A lone tryptophan sits among the helices that form the binding site on Cmr5, an archaeal protein of CRISPR type III-B systems. The binder is a 68-residue miniprotein with two helices. All structures and binding effects described here come from computer prediction, and none from experiment.

Target: MQSFSKILLNKQYARIGDGVSNLIYSLALFTATGEVKKTKLPGSILATALKASGLRSRLPSRQDKYGLSDAAEALIGYAWLKGKIEIKDVAISIASLINSKVPLKDNFENLVLGFTLLLKKVVEELSKEVE

Starting binder: QASRFADGNPEYLRLYRQLLRRLKAARKAIAKGPDDDDDDDDFIEQVMEATDNFFREVDRIRRERRRQ

Structure prediction before any mutation:
């Protein structure tokens, strides 16, 4: 069984997770606001969500070789490859937290919460496989 | 009060199912061919293309409905 630290540092999972997380974000925005376009998820949201989920302690202390947003993407990519997340269900959950009556820039904390809950759910699901 | 995925619109849901099929095919392909790092780049390009196509088609449908 791969450790969480090994998954979080995997560059291939991070590349897969980049694509998956941008799709989740774009579908969540589409669902919540009706905005119809592919949208790149800001790395600051993922980095903040990784810290809020308690996963920062699973990473090396050095930051020059590793990004927090890359770690979050790696976990998301791995979970998607293993069939532990459904993109539609996650997009709906995150969309429910978006305040569609304010500009997107004012939804930072709502988006951080949504991705924090996603990361926590992924950790929980992967921990069940260890058992 | 909660938003429905794709407003429950049957045309958008059909387009999403097409997108999902392409994503599942790409996932299955990468799982079967672990021998080449370039497979990850091909996967990412396929995901990006499928995503772009989905939003382009949704946008086209919306524009056509506004013109009526």
């Amino acid at each position: 069984m791969q450790s969480f630290s090994k998954i979080l540092l995997n560059k291939q999972y991070a590349r897969i997770g980049d694509g998956v997380s941008n799709l989740i974000y774009s579908l969540a925005l589409f669902t919540a606001t009706g905005e119809v376009k592919k949208t790149k998820l800001p790395g600051s949201i993922l980095a903040t969500a990784l810290k809020a989920s308690g996963l920062r302690s699973r990473l090396p202390s050095r930051q020059d070789k590793y990004g927090l947003s890359d770690a979050a993407e790696a976990l998301i990519g791995y979970a998607w490859l293993k069939g532990k997340i459904e993109i539609k269900d996650v997009a709906i959950s995150i969309a429910s937290l978006i305040n569609s009556k304010v500009p997107l820039k004012d939804n930072f904390e709502n988006l951080v919460l949504g991705f924090t809950l996603l990361l926590k759910k992924v950790v929980e699901e992967l921990s069940k496989e260890v058992e | 009060q909660a938003s429905r995925f794709a407003d429950g619109n049957p045309e958008y849901l059909r387009l999403y199912r097409q997108l999902l099929r392409r994503l599942k095919a790409a996932r299955k392909a990468i799982a079967k061919g672990p021998d080449d790092d370039d497979d990850d780049d091909d996967f990412i390009e396929q995901v990006m293309e499928a995503t772009d196509n989905f939003f382009r088609e949704v946008d086209r449908i919306r524009r056509e409905r506004r013109r009526q």

Each mutant is made from the running best, initially the starting binder, and compared with it.

Binder Phe55, in helix 2, lies against target Ser26, Leu27, Phe30, Val36, Lys37 and Lys38, while Ala6, in the opening loop, grazes target Phe30 and Thr31. What do A6L and F55L do?

Prediction: The mutant ranks far worse, and no reliable complex emerges. Leucine may be too small to replace a ring that spans so many residues, though A6L could contribute.

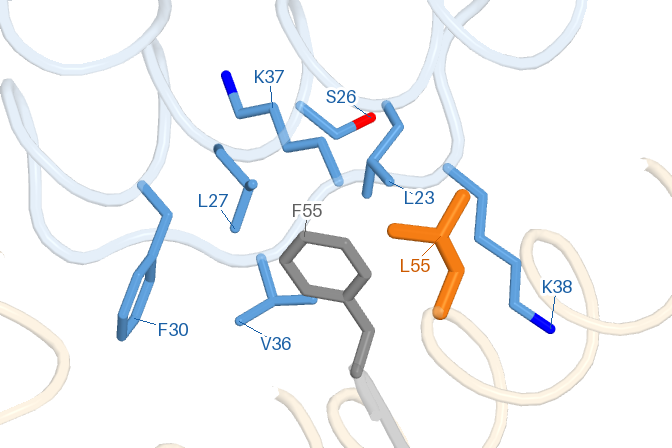
Binder mutation F55L near target Ser26, Leu27, Phe30 and Lys38, with the old side chain gray, the new one orange and target residues blue. Here and below, any dashes link polar atoms that lie close in one sampled model; some don't hold up in repeat predictions, and the text doesn't count them.

Binder Ser3 and Ala6 both skim target Thr31, and Thr51 in helix 2 meets target Leu23 and Lys38. How does S3E, A6I, T51I fare?

Prediction: It is predicted to bind more weakly. Ile51 touches target Gly19 and Leu23, and Ile6 settles on target Phe30, but binder Phe5 leaves target Leu27, Lys88 and Ile92. The altered loop may have dislodged a useful hydrophobic anchor.

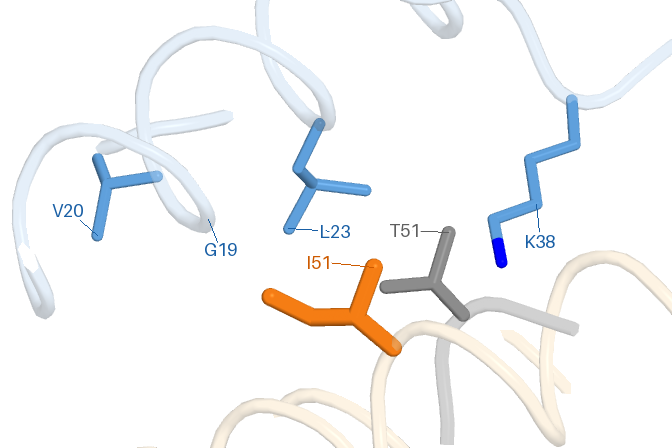
Binder mutation T51I with target Gly19, Val20, Leu23 and Lys38.

Binder Tyr16, in helix 1, rests on target Lys88 and hydrogen-bonds to its backbone. Ile44, in helix 2, covers target Arg15 and Ile16. What follows from Y16N and I44F?

Prediction: Binding is predicted to weaken greatly, with no dependable placement. Asparagine offers little packing surface and phenylalanine may crowd its neighbours, so either could be responsible.

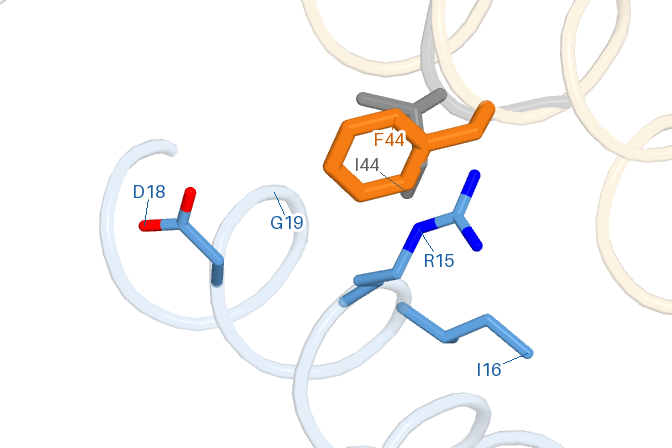
Binder mutation I44F with target Arg15, Ile16, Asp18 and Gly19.

Binder Arg4 brushes target Thr31, and binder Leu23, in helix 1, only just reaches target Leu23, Trp80 and Ile87. Do R4M and L23S matter?

Prediction: This mutant comes out far behind, its position uncertain. Such faint contacts do not explain the drop, although serine could destabilize helix 1 or leave a hydrophobic gap.

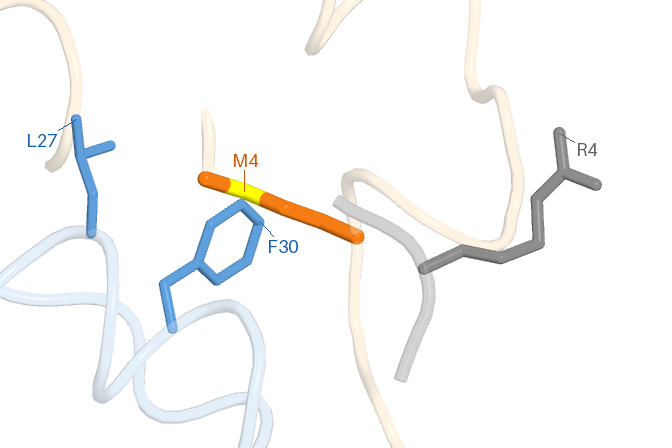
Binder mutation R4M with target Leu27 and Phe30.

In helix 2, binder Met48 makes glancing contact with target Lys38, as Asp59 does with target Val36. What is the effect of M48H and D59R?

Prediction: The pair is predicted to strengthen binding greatly and enters the running best. His48 hydrogen-bonds to target Lys38, while Arg59 lies along target Val36 and bonds to its backbone. Both plausibly help secure this target loop, whose exposed backbone suits a long hydrogen-bond donor.

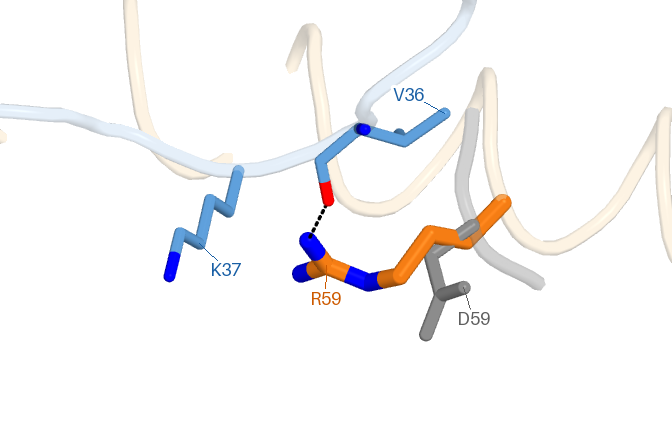
Binder mutation D59R with target Val36 and Lys37.

Binder loop residues Asp7 and Asp35 have no lasting partners, whereas Phe55 touches target Ser26, Phe30, Val36, Lys37 and Lys38. Where do D7E, D35Q and F55M rank?

Prediction: They rank much worse. The binder shifts, losing two salt bridges to target Arg15, and Met55 retains only target Ser26 and Val36. A flexible chain probably cannot replace the broad ring.

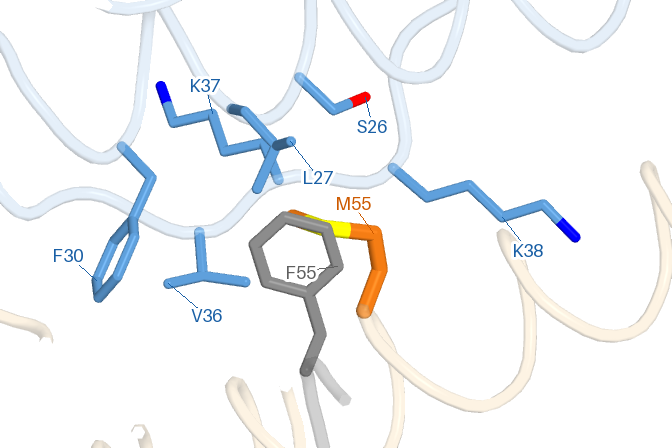
Binder mutation F55M with target Ser26, Phe30, Val36 and Lys38.

Binder Leu19 in helix 1 contacts target Leu23, Pro34 in the connecting loop grazes target Gln12, and Val47 in helix 2 faces target Gly19. What happens with L19K, P34W and V47L?

Prediction: The set is predicted to impair binding severely. Trp34 reaches target Gln12, Tyr13, Ile16 and Leu81, but the binder moves and its Tyr16 releases target Lys88. A charge against target Leu23, or the added bulk, may outweigh the new contacts.

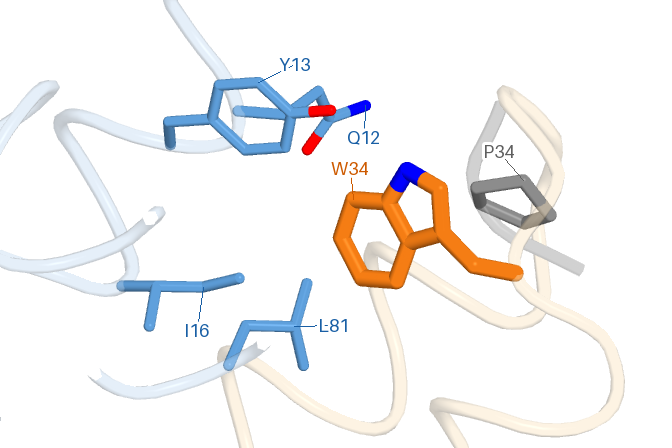
Binder mutation P34W with target Gln12, Tyr13, Ile16 and Leu81.

Binder Tyr16 touches target Leu27 and Lys88, bonding to the latter's backbone, and Thr51 meets target Leu23 and Lys38. How do Y16F and T51I compare?

Prediction: The mutant is predicted to bind more tightly and becomes the running best. Phe16 keeps the packing without the hydrogen bond, and Ile51 adds target Gly19. Nonpolar groups seem to suit this stretch, suggesting that the loop mutations caused the earlier setback involving T51I.

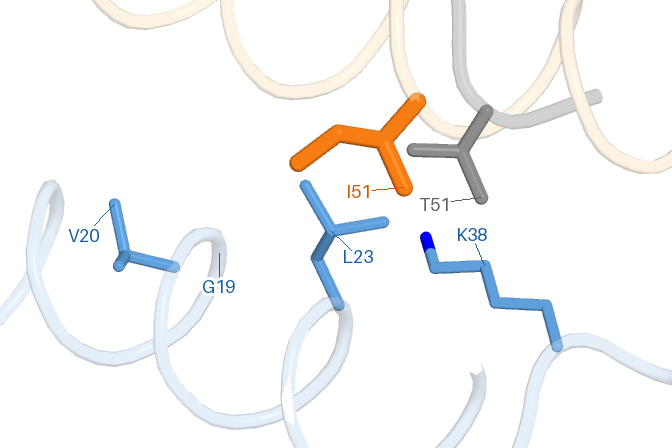
Binder mutation T51I with target Gly19, Val20, Leu23 and Lys38.

In helix 1, binder Arg27 lies on target Trp80 and Leu81 and bonds to the tryptophan's backbone, while Ile30 contacts target Ile16 and Leu81. Arg59 now only skims target Val36 and Lys37. What about R27E, I30P and R59Q?

Prediction: The mutant falls far behind and finds no convincing placement. Glutamate cannot donate arginine's hydrogen bond and proline disrupts helices, giving two likely causes.

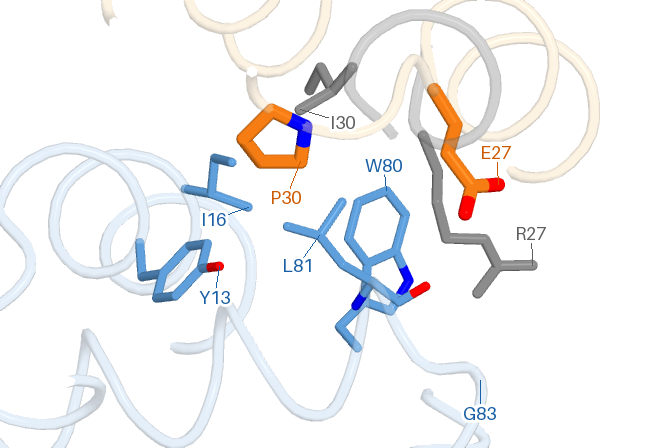
Binder mutations R27E and I30P with target Ile16, Trp80 and Leu81.

Binder Leu23 now rests on target Trp80, and Arg59 lightly touches target Val36 and Lys37. What do L23A and R59E bring?

Prediction: Much weaker binding is expected. The binder shifts, Ala23 scarcely reaches the tryptophan, and Glu59 has no regular partner. Like serine, alanine may be too short at position 23, though the charge reversal could also hurt.

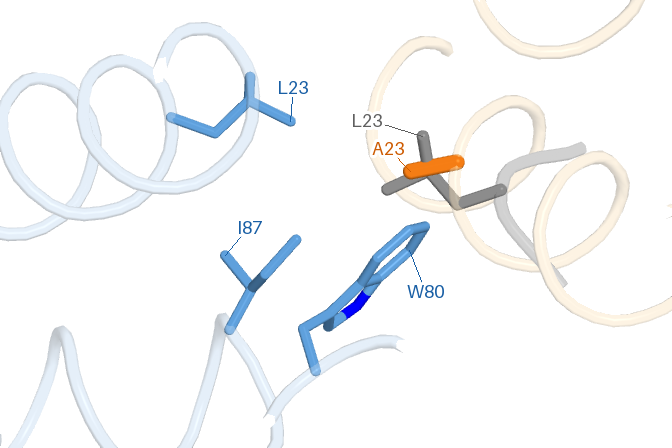
Binder mutation L23A with target Leu23, Trp80 and Ile87.

Binder Phe16 and Phe54 share target Leu27, and Phe55 covers target Leu23, Ser26, Lys37 and Lys38. What results from F16L, F54A and F55Y?

Prediction: The mutant ranks far worse and docks differently. Leu16 barely meets target Leu23, and Ala54 and Tyr55 hold no consistent contacts. Changing all three rings probably dismantles the central hydrophobic patch.

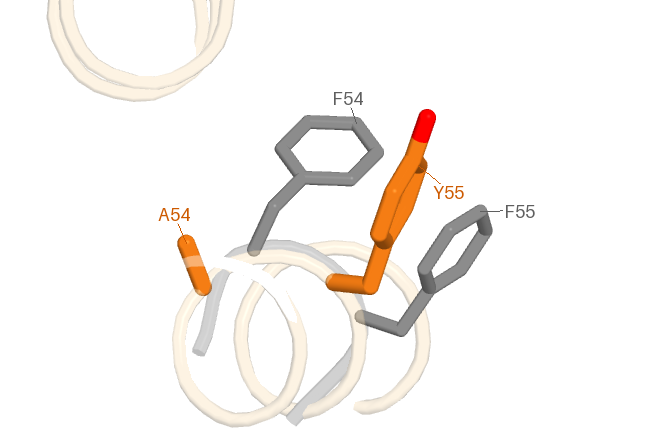
Binder mutations F55Y and F54A in close-up.

Binder Gln1 brushes target Thr31 and Ser96, while Arg27 contacts target Trp80 and Leu81. How do Q1I and R27L perform?

Prediction: They are predicted to weaken binding sharply, leaving no trustworthy complex. Leucine, like glutamate, cannot donate a side-chain hydrogen bond to the backbone of target Trp80, making R27L the likelier cause.

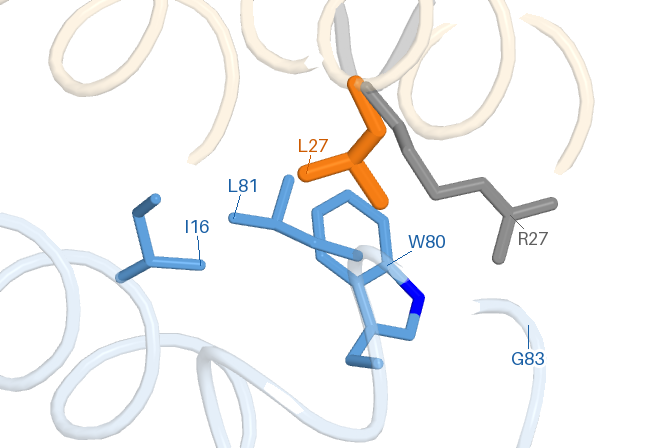
Binder mutation R27L with target Ile16, Trp80 and Leu81.

Along helix 1, binder Leu19 meets target Leu23, binder Leu23 meets target Trp80, and Ile30 meets target Ile16 and Leu81. What do L19N, L23S and I30N do?

Prediction: The mutant comes out far behind, without a well-defined binding mode. Small polar groups presumably match this greasy surface poorly and may also loosen the helix.

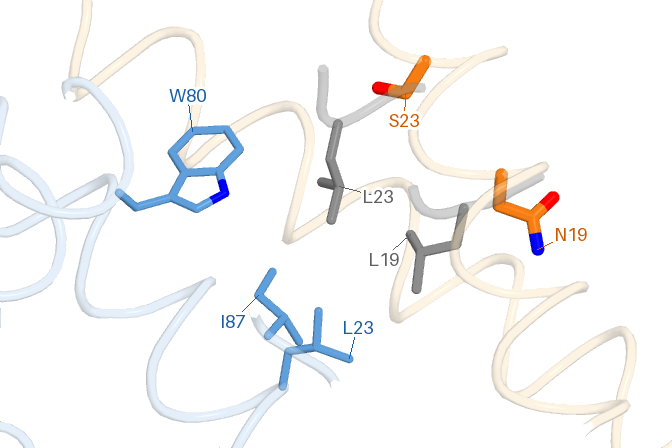
Binder mutations L23S and L19N with target Leu23, Trp80 and Ile87.

Binder Asp41, in helix 2, bonds to target Gln12 and forms a salt bridge with target Arg15. Ile44 touches both and target Ile16, and Phe55 spans target Leu23, Ser26, Lys37 and Lys38. How do D41K, I44V and F55Y rank?

Prediction: They rank worse. Tyr55 hydrogen-bonds to target Ser26, but the binder shifts, Val44 loses target Gln12, and Lys41 has no salt bridge. Repulsion from target Arg15 may contribute.

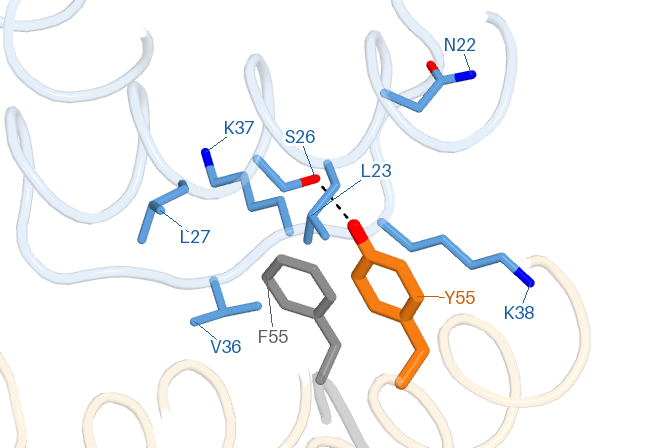
Binder mutation F55Y with target Leu23, Ser26, Val36 and Lys38.

Binder Leu20, in helix 1, and Pro34 lack regular partners, while Val58, in helix 2, touches target Val36. What changes with L20M, P34M and V58L?

Prediction: These mutations are predicted to improve binding and join the running best. Met20 reaches target Ile87, Met34 lies on target Tyr13 and Leu81, and Leu58 keeps target Val36. Flexible nonpolar chains appear to extend the interface, though their separate contributions are unknown.

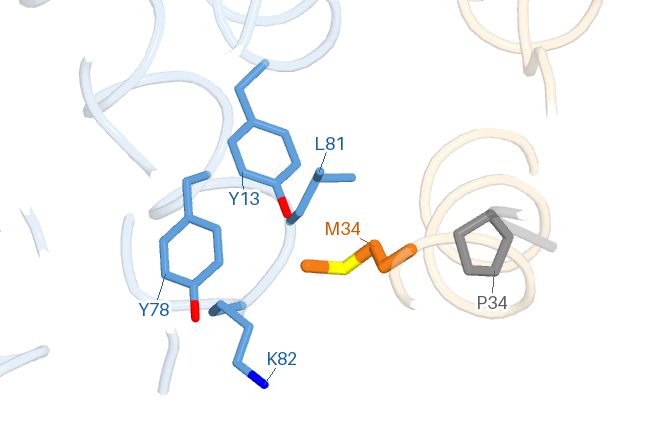
Binder mutation P34M with target Tyr13, Tyr78, Leu81 and Lys82.

Binder Phe5 nestles against target Leu27, Lys88 and Ile92, while Ala50 and Arg66 in helix 2 have no lasting partners. What is the outcome of F5M, A50I and R66K?

Prediction: Binding is predicted to be far weaker. Met5 keeps those contacts and adds target Ala91, but binder Met20 loses target Ile87 and binder Leu23 loses target Trp80. The contacts do not readily account for so large a drop.

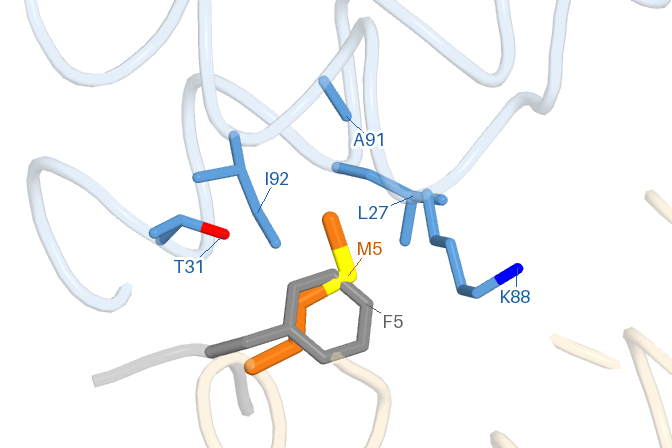
Binder mutation F5M with target Leu27, Lys88, Ala91 and Ile92.

The overall best carries Y16F, L20M, P34M, M48H, T51I, V58L and D59R. It ranks far better than the start, with a confidently predicted interface.

Final binder: QASRFADGNPEYLRLFRQLMRRLKAARKAIAKGMDDDDDDDDFIEQVHEAIDNFFRELRRIRRERRRQ

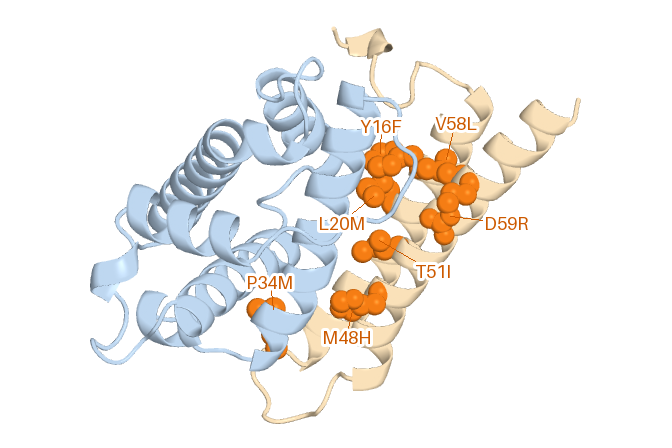
The final complex, with the target pale blue, the binder pale orange and side chains that differ from the start as orange spheres.

The predictions favor a broad hydrophobic face with polar anchors at its edges, although every mutant combines mutations and individual roles remain inferred. Target Leu23, Leu27 and their neighbours suit phenylalanines at binder positions 5, 16, 54 and 55, with Leu19 and Ile51 alongside. The patch around target Ile16, Trp80, Leu81 and Ile87 suits binder Met20, Leu23, Ile30, Met34 and Ile44.

At the edges, the predictions favor binder Arg27 for the backbone of target Trp80, Asp41 and His48 near target Arg15, Asp52 for target Lys38, and Leu58, Arg59 and Arg62 along the target loop holding Val36. They argue against replacing binder Phe55 or Arg27, shrinking the hydrophobic side chains of helix 1 or making them polar, putting proline in that helix, and placing a positive charge opposite target Arg15.